A tyrosine stood out at the binding site of the target, a transglutaminase-like superfamily protein, among leucines and isoleucines bordered by polar side chains. The binder was a helical minibinder of 63 residues. All structures and effects described here came from computation, not from experiment.

Target: MSLEFLNIANLLTKNQTLNQKIITLFYTVRDIPYGNIGSRNAIDVYKQNKGTCSGKHALLKELYVAIGVEVKEFIVMHSFNEIGVDFPKKVQQILDNTNIVDPHNFIKIKVNNQWLTIDATWNLQLKQFNFPINEIWNGNKSMPISVKCTNEVYETTQPEKLKKELIQKLPKKVQNQRLLFLKECTKWLDSV

Starting binder: MEKELDELLEELLSALSKISNLSPNFKKRLRENFSKLNPGDRIEFLKELLELFIEIVDRKLKK

Each round edited the template, meaning the best design so far. Edited positions always belong to the binder.

## Round 1: position 23

The edit was serine 23 to aspartate, in a loop where the serine rested against the target's Asn49. The sequence containing it was predicted to bind far more loosely, and the template stayed. No reliable binding arrangement emerged, perhaps because this spot had little room for a larger, charged side chain.

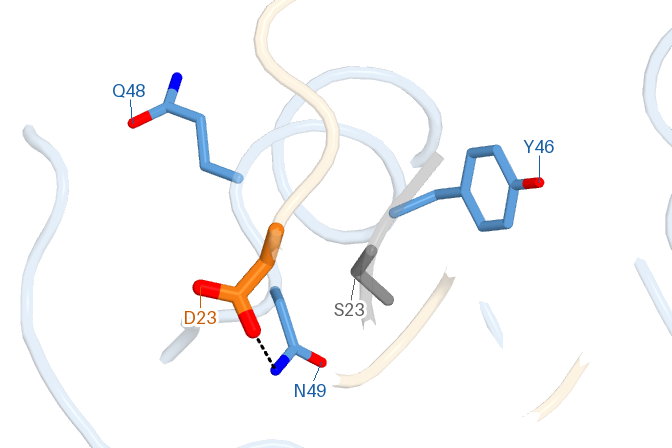
Serine 23 to aspartate near target Tyr46, Gln48 and Asn49, with the old side chain gray, the new one orange and target residues blue. The close-ups each come from a single predicted structure, whose polar contacts are dashed; only those that persist from model to model count as bonds in the text.

## Round 2: positions 44 and 52

Glutamate 44 to aspartate came with leucine 52 to tyrosine, both in the third helix. The glutamate had grazed target Lys14, and the leucine had lain against target Glu4, Asn7 and Ile8. When the pair was introduced, predicted binding improved, and this became the template.

Both new residues kept the same neighbors, while the binder's Asn25 moved its hydrogen bond from the backbone of target Thr28 to Asn49. A ring with a hydroxyl plausibly suited the partly polar surface under position 52, though neither edit was tested alone.

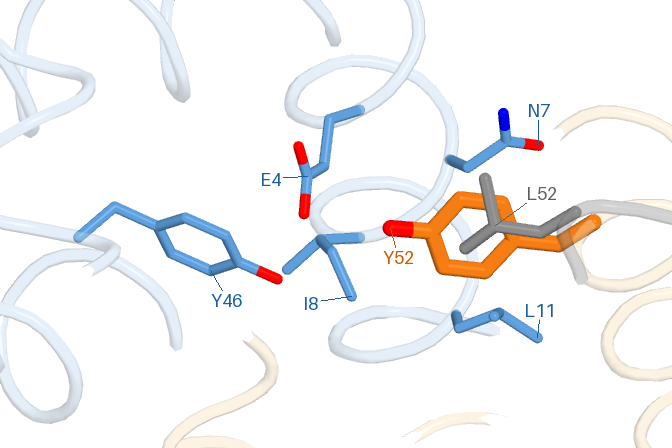
Leucine 52 to tyrosine beside target Glu4, Asn7, Ile8, Leu11 and Tyr46.

## Round 3: position 25

The edit was asparagine 25 to threonine, early in the second helix, where the asparagine hydrogen-bonded to target Asn49. The mutant was expected to bind more avidly than the template and replaced it.

Threonine kept that bond and added contact with target Asp31 and Ile32, probably because it offered a methyl group alongside its hydroxyl. The binder's Ser23 and Pro24 also settled against target Asn49, the serine through a hydrogen bond.

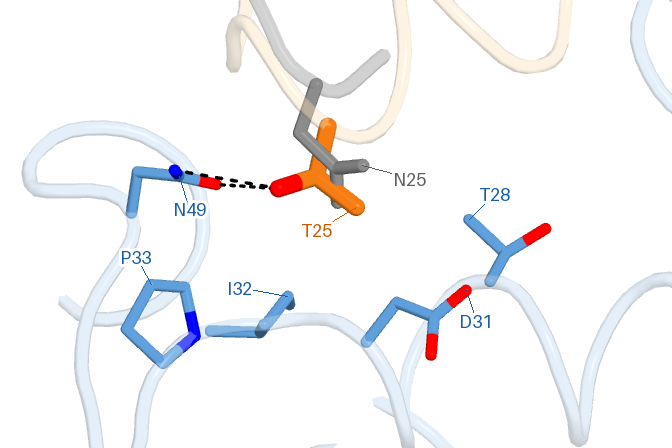
Asparagine 25 to threonine among target Thr28, Asp31, Ile32, Pro33 and Asn49.

## Round 4: position 58

Aspartate 58 to glutamate changed a third-helix residue with no lasting target contact. Predicted binding held about steady, and the template was retained. The glutamate did not engage the target either, so keeping the charge at a position off the interface apparently mattered little, although the binder's Tyr52 lost a hydrogen bond to target Glu4.

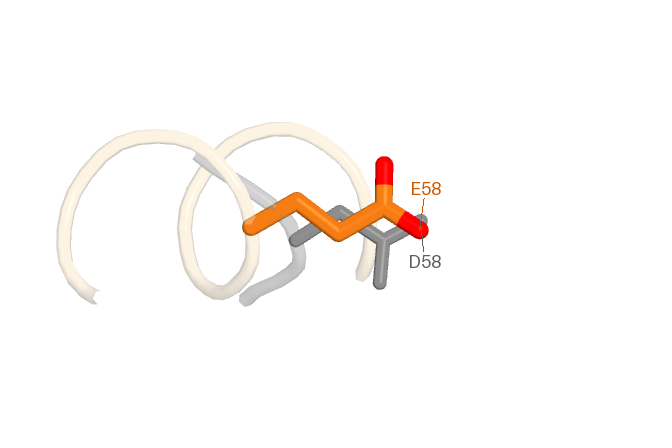
Aspartate 58 to glutamate, with no target residue near enough to draw.

## Round 5: position 30

Leucine 30 to isoleucine altered a second-helix residue seated on target Leu11 and Leu12. This sequence bound much more loosely in the prediction and was dropped.

Isoleucine only brushed target Leu12, and the binder lost hydrogen bonds from Asn33 to the backbone of target Leu11 and from Tyr52 to target Glu4. Branching next to the backbone likely left it unable to fill the space, despite being as hydrophobic as leucine.

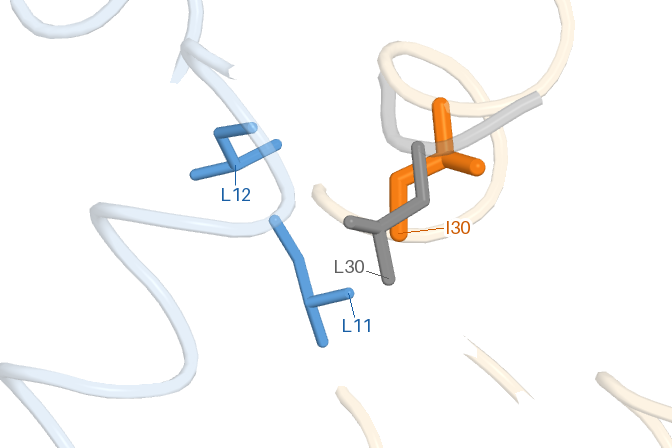
Leucine 30 to isoleucine facing target Leu11 and Leu12.

## Round 6: positions 22 and 52

Leucine 22 to arginine was paired with tyrosine 52 to leucine. The loop leucine had lightly touched target Ile8 and Tyr46, while the tyrosine had covered target Glu4, Asn7 and Ile8 and hydrogen-bonded to Glu4. With these edits, computed binding declined, and the template stayed.

Arg22 formed a salt bridge with target Glu4 but came close to the positive charge of target Lys47. Leu52 had the tyrosine's neighbors without its hydrogen bond. Either the repulsion or the missing bond could have been responsible.

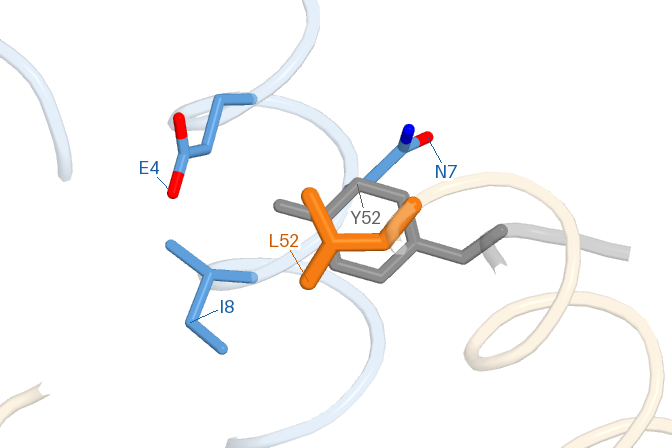
Tyrosine 52 to leucine beside target Glu4, Asn7 and Ile8.

## Round 7: position 26

The edit was phenylalanine 26 to tyrosine. This second-helix ring occupied a pocket formed by target Ile8, Leu12, Thr28, Ile32, Tyr46, Leu59 and Leu63. The mutant was predicted to bind far less avidly and was set aside. The complex could not be modelled with confidence. An added hydroxyl would probably crowd this largely nonpolar pocket and give up water without finding a partner.

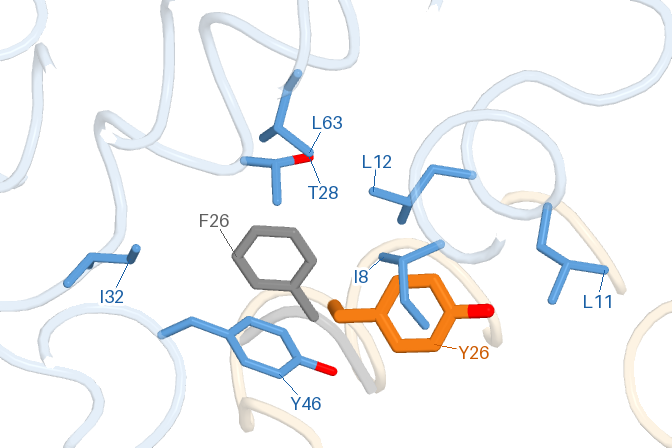
Phenylalanine 26 to tyrosine, overlaid on the earlier pose, among target Ile8, Leu12, Thr28, Ile32, Tyr46 and Leu63.

## Round 8: position 33

Asparagine 33 to arginine replaced a second-helix residue that hydrogen-bonded to target Gln16 and to the backbone of target Leu11 and Leu12. Modelled binding improved over the template, and the edit was carried forward.

Arginine gave up those bonds and lay along target Leu12, Thr13 and Gln16. Its long, flexible chain may have covered this edge of the site better while leaving the charge exposed to water.

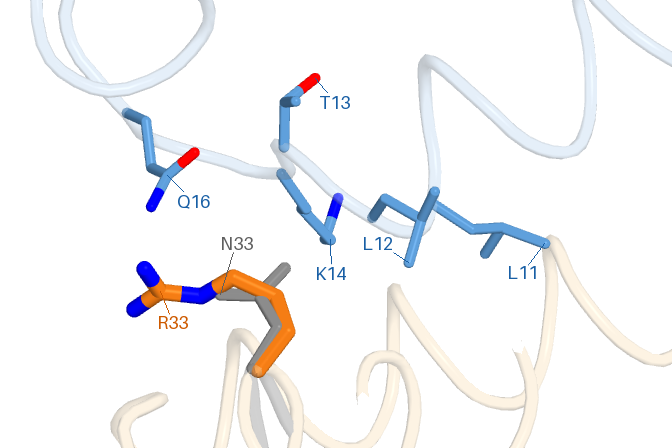
Asparagine 33 to arginine near target Leu11, Leu12, Thr13, Lys14 and Gln16.

## Round 9: positions 22 and 48

Leucine 22 to tyrosine came with glutamate 48 to tyrosine. The leucine had skimmed target Ile8 and Tyr46, and the glutamate, in the third helix, had formed a salt bridge with target Lys14. The sequence containing both was predicted to bind far more loosely and was not kept. Its placement was uncertain. Losing the charge pair or crowding the loop could each have contributed.

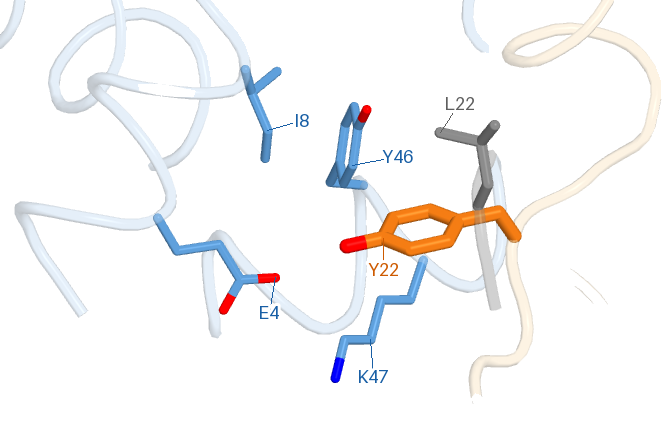
Leucine 22 to tyrosine near target Glu4, Ile8, Tyr46 and Lys47.

## Round 10: positions 22 and 45

Leucine 22 to valine was combined with phenylalanine 45 to valine. The leucine had only slight contact with target Ile8 and Tyr46, whereas the third-helix phenylalanine leaned on target Leu11 and Lys14. When both were introduced, predicted binding fell sharply, and the template stayed.

The binder sat differently, with Val22 grazing target Lys47 and Gln48, and Val45 out of steady contact. Shrinking the ring may have removed an anchor, but the edits could not be separated.

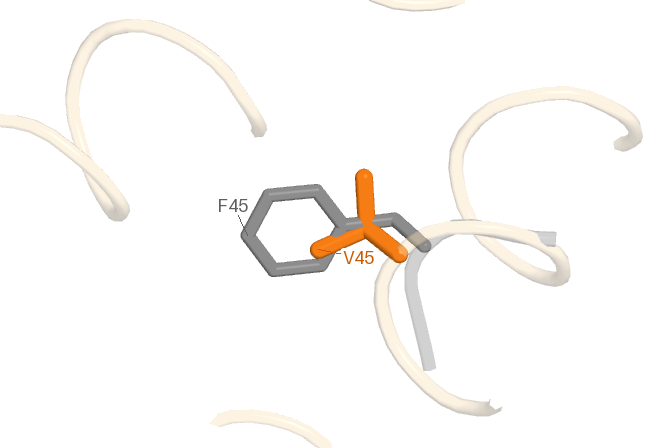
Phenylalanine 45 to valine, with the old binder overlaid on the new pose and no target residue near enough to draw.

## Round 11: position 55

Glutamate 55 to glycine changed a third-helix residue hydrogen-bonded to target Asn7. The mutant was expected to bind less avidly than the template and was discarded. Glycine made no lasting contact. The missing bond was a likely cause, and glycine's flexibility may also have loosened the helix.

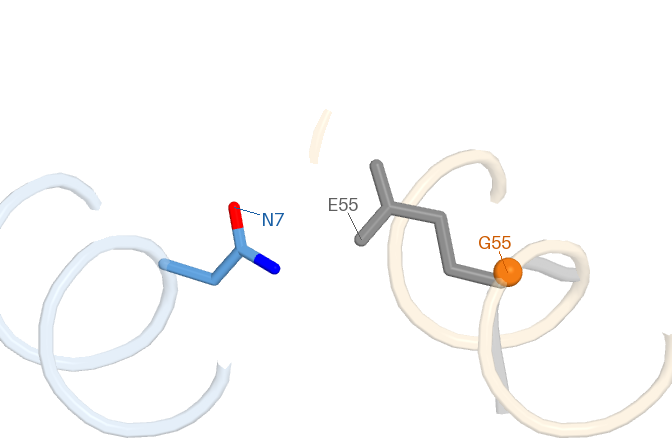
Glutamate 55 to glycine next to target Asn7.

## Round 12: positions 33 and 41

Arginine 33 to tyrosine accompanied aspartate 41 to glutamate. The arginine had stretched over target Leu12, Thr13 and Gln16, and the aspartate, in the third helix, had hydrogen-bonded to target Asn15. Predicted binding deteriorated greatly, leaving the template in place. No dependable complex was obtained. A rigid ring may have fitted poorly where arginine could bend, though the longer acid could also have contributed.

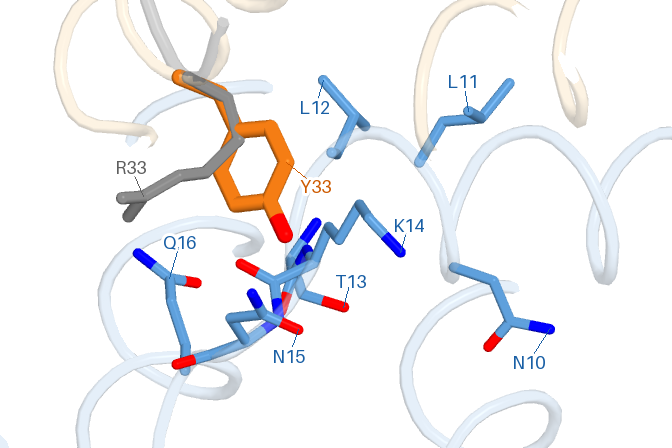
Arginine 33 to tyrosine, overlaid on the earlier pose, along target residues Asn10 to Gln16.

## Round 13: positions 52 and 59

The edits were tyrosine 52 to glutamate and arginine 59 to proline, both in the third helix. The tyrosine had contacted target Asn7 and hydrogen-bonded to target Glu4, while the arginine had just reached target Leu3. This sequence was computed to bind far more loosely and was dropped. It found no convincing position on the target. Glutamate could have repelled target Glu4, and proline could have broken the helix.

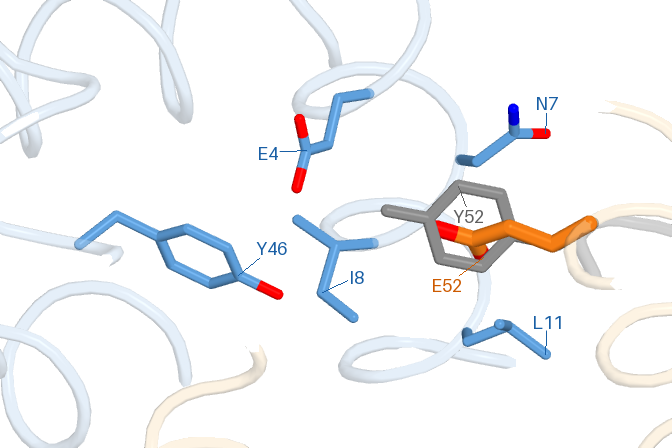
Tyrosine 52 to glutamate, overlaid on the earlier pose, near target Glu4, Asn7, Ile8, Leu11 and Tyr46.

## Round 14: position 26

Phenylalanine 26 to tyrosine was tried on the template now carrying Arg33, with the ring still in the pocket around target Leu12, Ile32 and Tyr46. When it was introduced, predicted binding dropped steeply, and the template stayed. As in round 7, no reliable complex formed, supporting the inference that the pocket could not accommodate a hydroxyl.

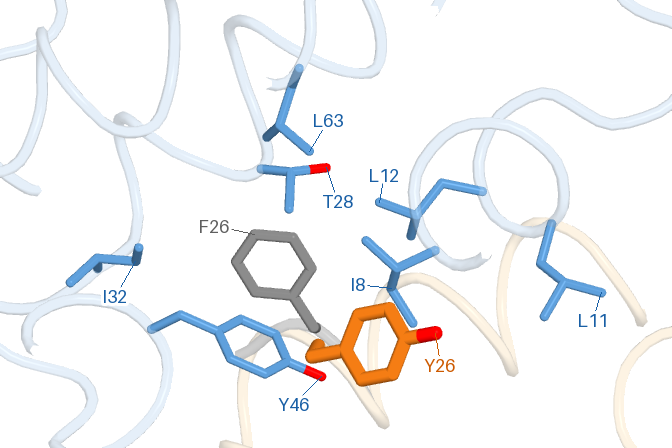
Phenylalanine 26 to tyrosine, overlaid on the earlier pose, beside target Ile8, Leu11, Leu12, Thr28, Ile32, Tyr46 and Leu63.

## Round 15: positions 23 and 55

Serine 23 to glutamine came with glutamate 55 to histidine. The serine had touched target Tyr46 and hydrogen-bonded to target Asn49, and the glutamate had bonded to target Asn7. The mutant was predicted to bind far less avidly and was not adopted.

Gln23 bonded to the backbone of target Lys47 instead, and the binder's Pro24 came away from target Asn49. His55 met target Leu3 but lacked the bond to Asn7. Both losses echoed rounds 1 and 11, so either edit may have hurt.

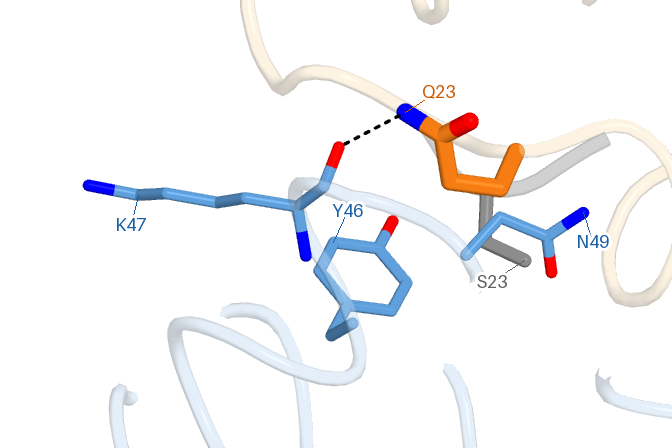
Serine 23 to glutamine near target Tyr46, Lys47 and Asn49.

## Round 16: positions 30 and 55

Leucine 30 to phenylalanine was paired with glutamate 55 to glutamine. The leucine had rested on target Ile8, Leu11 and Leu12, and the glutamate had hydrogen-bonded to target Asn7. Computed binding improved, and this became the template.

Phe30 covered the same residues, perhaps more fully. Gln55 kept the bond and added contact with target Leu3, and its neutrality may have helped near the acidic target Glu4. The binder's Tyr52 gained a hydrogen bond to target Tyr46, and its Arg59 a salt bridge to target Glu4. Neither edit could be credited alone.

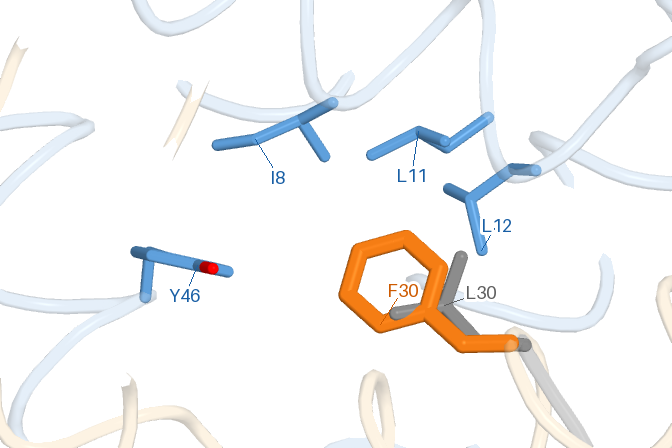
Leucine 30 to phenylalanine among target Ile8, Leu11, Leu12 and Tyr46.

## Round 17: positions 24 and 41

Proline 24 to alanine came with aspartate 41 to glutamate. The proline, at the start of the second helix, had sat against target Asn49, and the aspartate had hydrogen-bonded to target Asn15. The sequence containing both was predicted to bind more loosely, and the template stayed.

Ala24 made only faint contact with target Asn49. Glu41 kept its bond, but the binder's Leu37 left target Asn15 and its Arg33 left target Thr13. Lost packing at either end of the site may have outweighed the new backbone hydrogen bonds nearby.

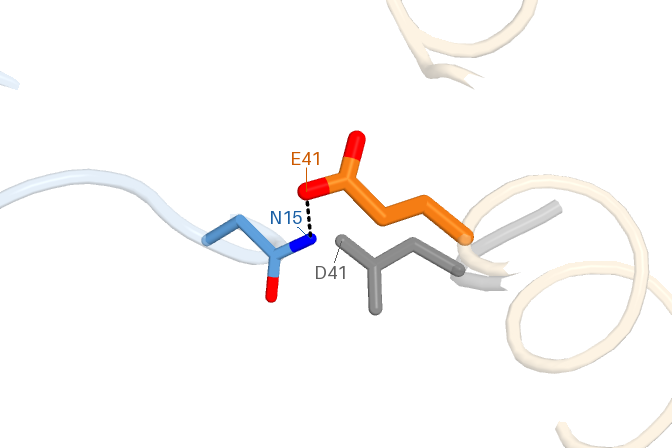
Aspartate 41 to glutamate beside target Asn15.

## The design and its site

The best design came from round 16 and carried Thr25, Phe30, Arg33, Asp44, Tyr52 and Gln55. Its interface was modelled with confidence, and it was predicted to bind far better than the starting binder.

Final binder: MEKELDELLEELLSALSKISNLSPTFKKRFRERFSKLNPGDRIDFLKELLEYFIQIVDRKLKK

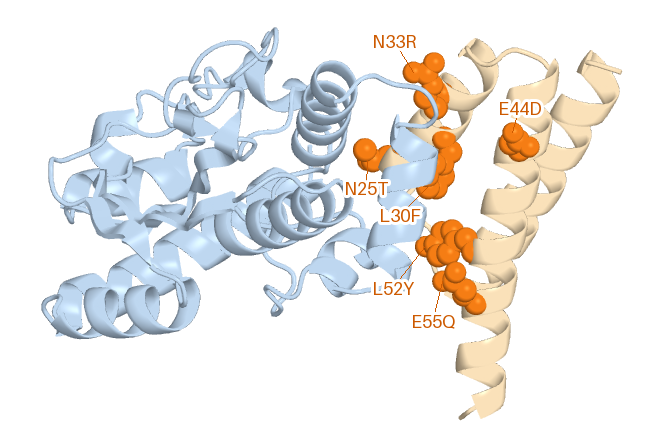
The whole final complex, with the target pale blue, the binder pale orange and the side chains that differ from the start as orange spheres.

The predictions favored a hydrophobic center on the binder: Phe26 in the pocket beside target Tyr46, leucine or phenylalanine at 30 over target Leu11 and Leu12, and probably Phe45 against target Leu11. Around it they favored compact Ser23 and Thr25 bonding to target Asn49, and a long, flexible Arg33 along target Thr13 and Gln16. The preferred third helix offered tyrosine at 52 near target Glu4 and Tyr46, and a hydrogen-bonding partner for target Asn7 at 55, though Tyr52 and Gln55 each arrived with another edit.

The clearest things to avoid, by these predictions, were tyrosine at 26, isoleucine at 30, aspartate at 23 and glycine at 55. Paired edits also cautioned, less firmly, against replacing Leu22, Pro24, Asp41 or the Glu48 that paired with target Lys14, and against putting proline inside the third helix.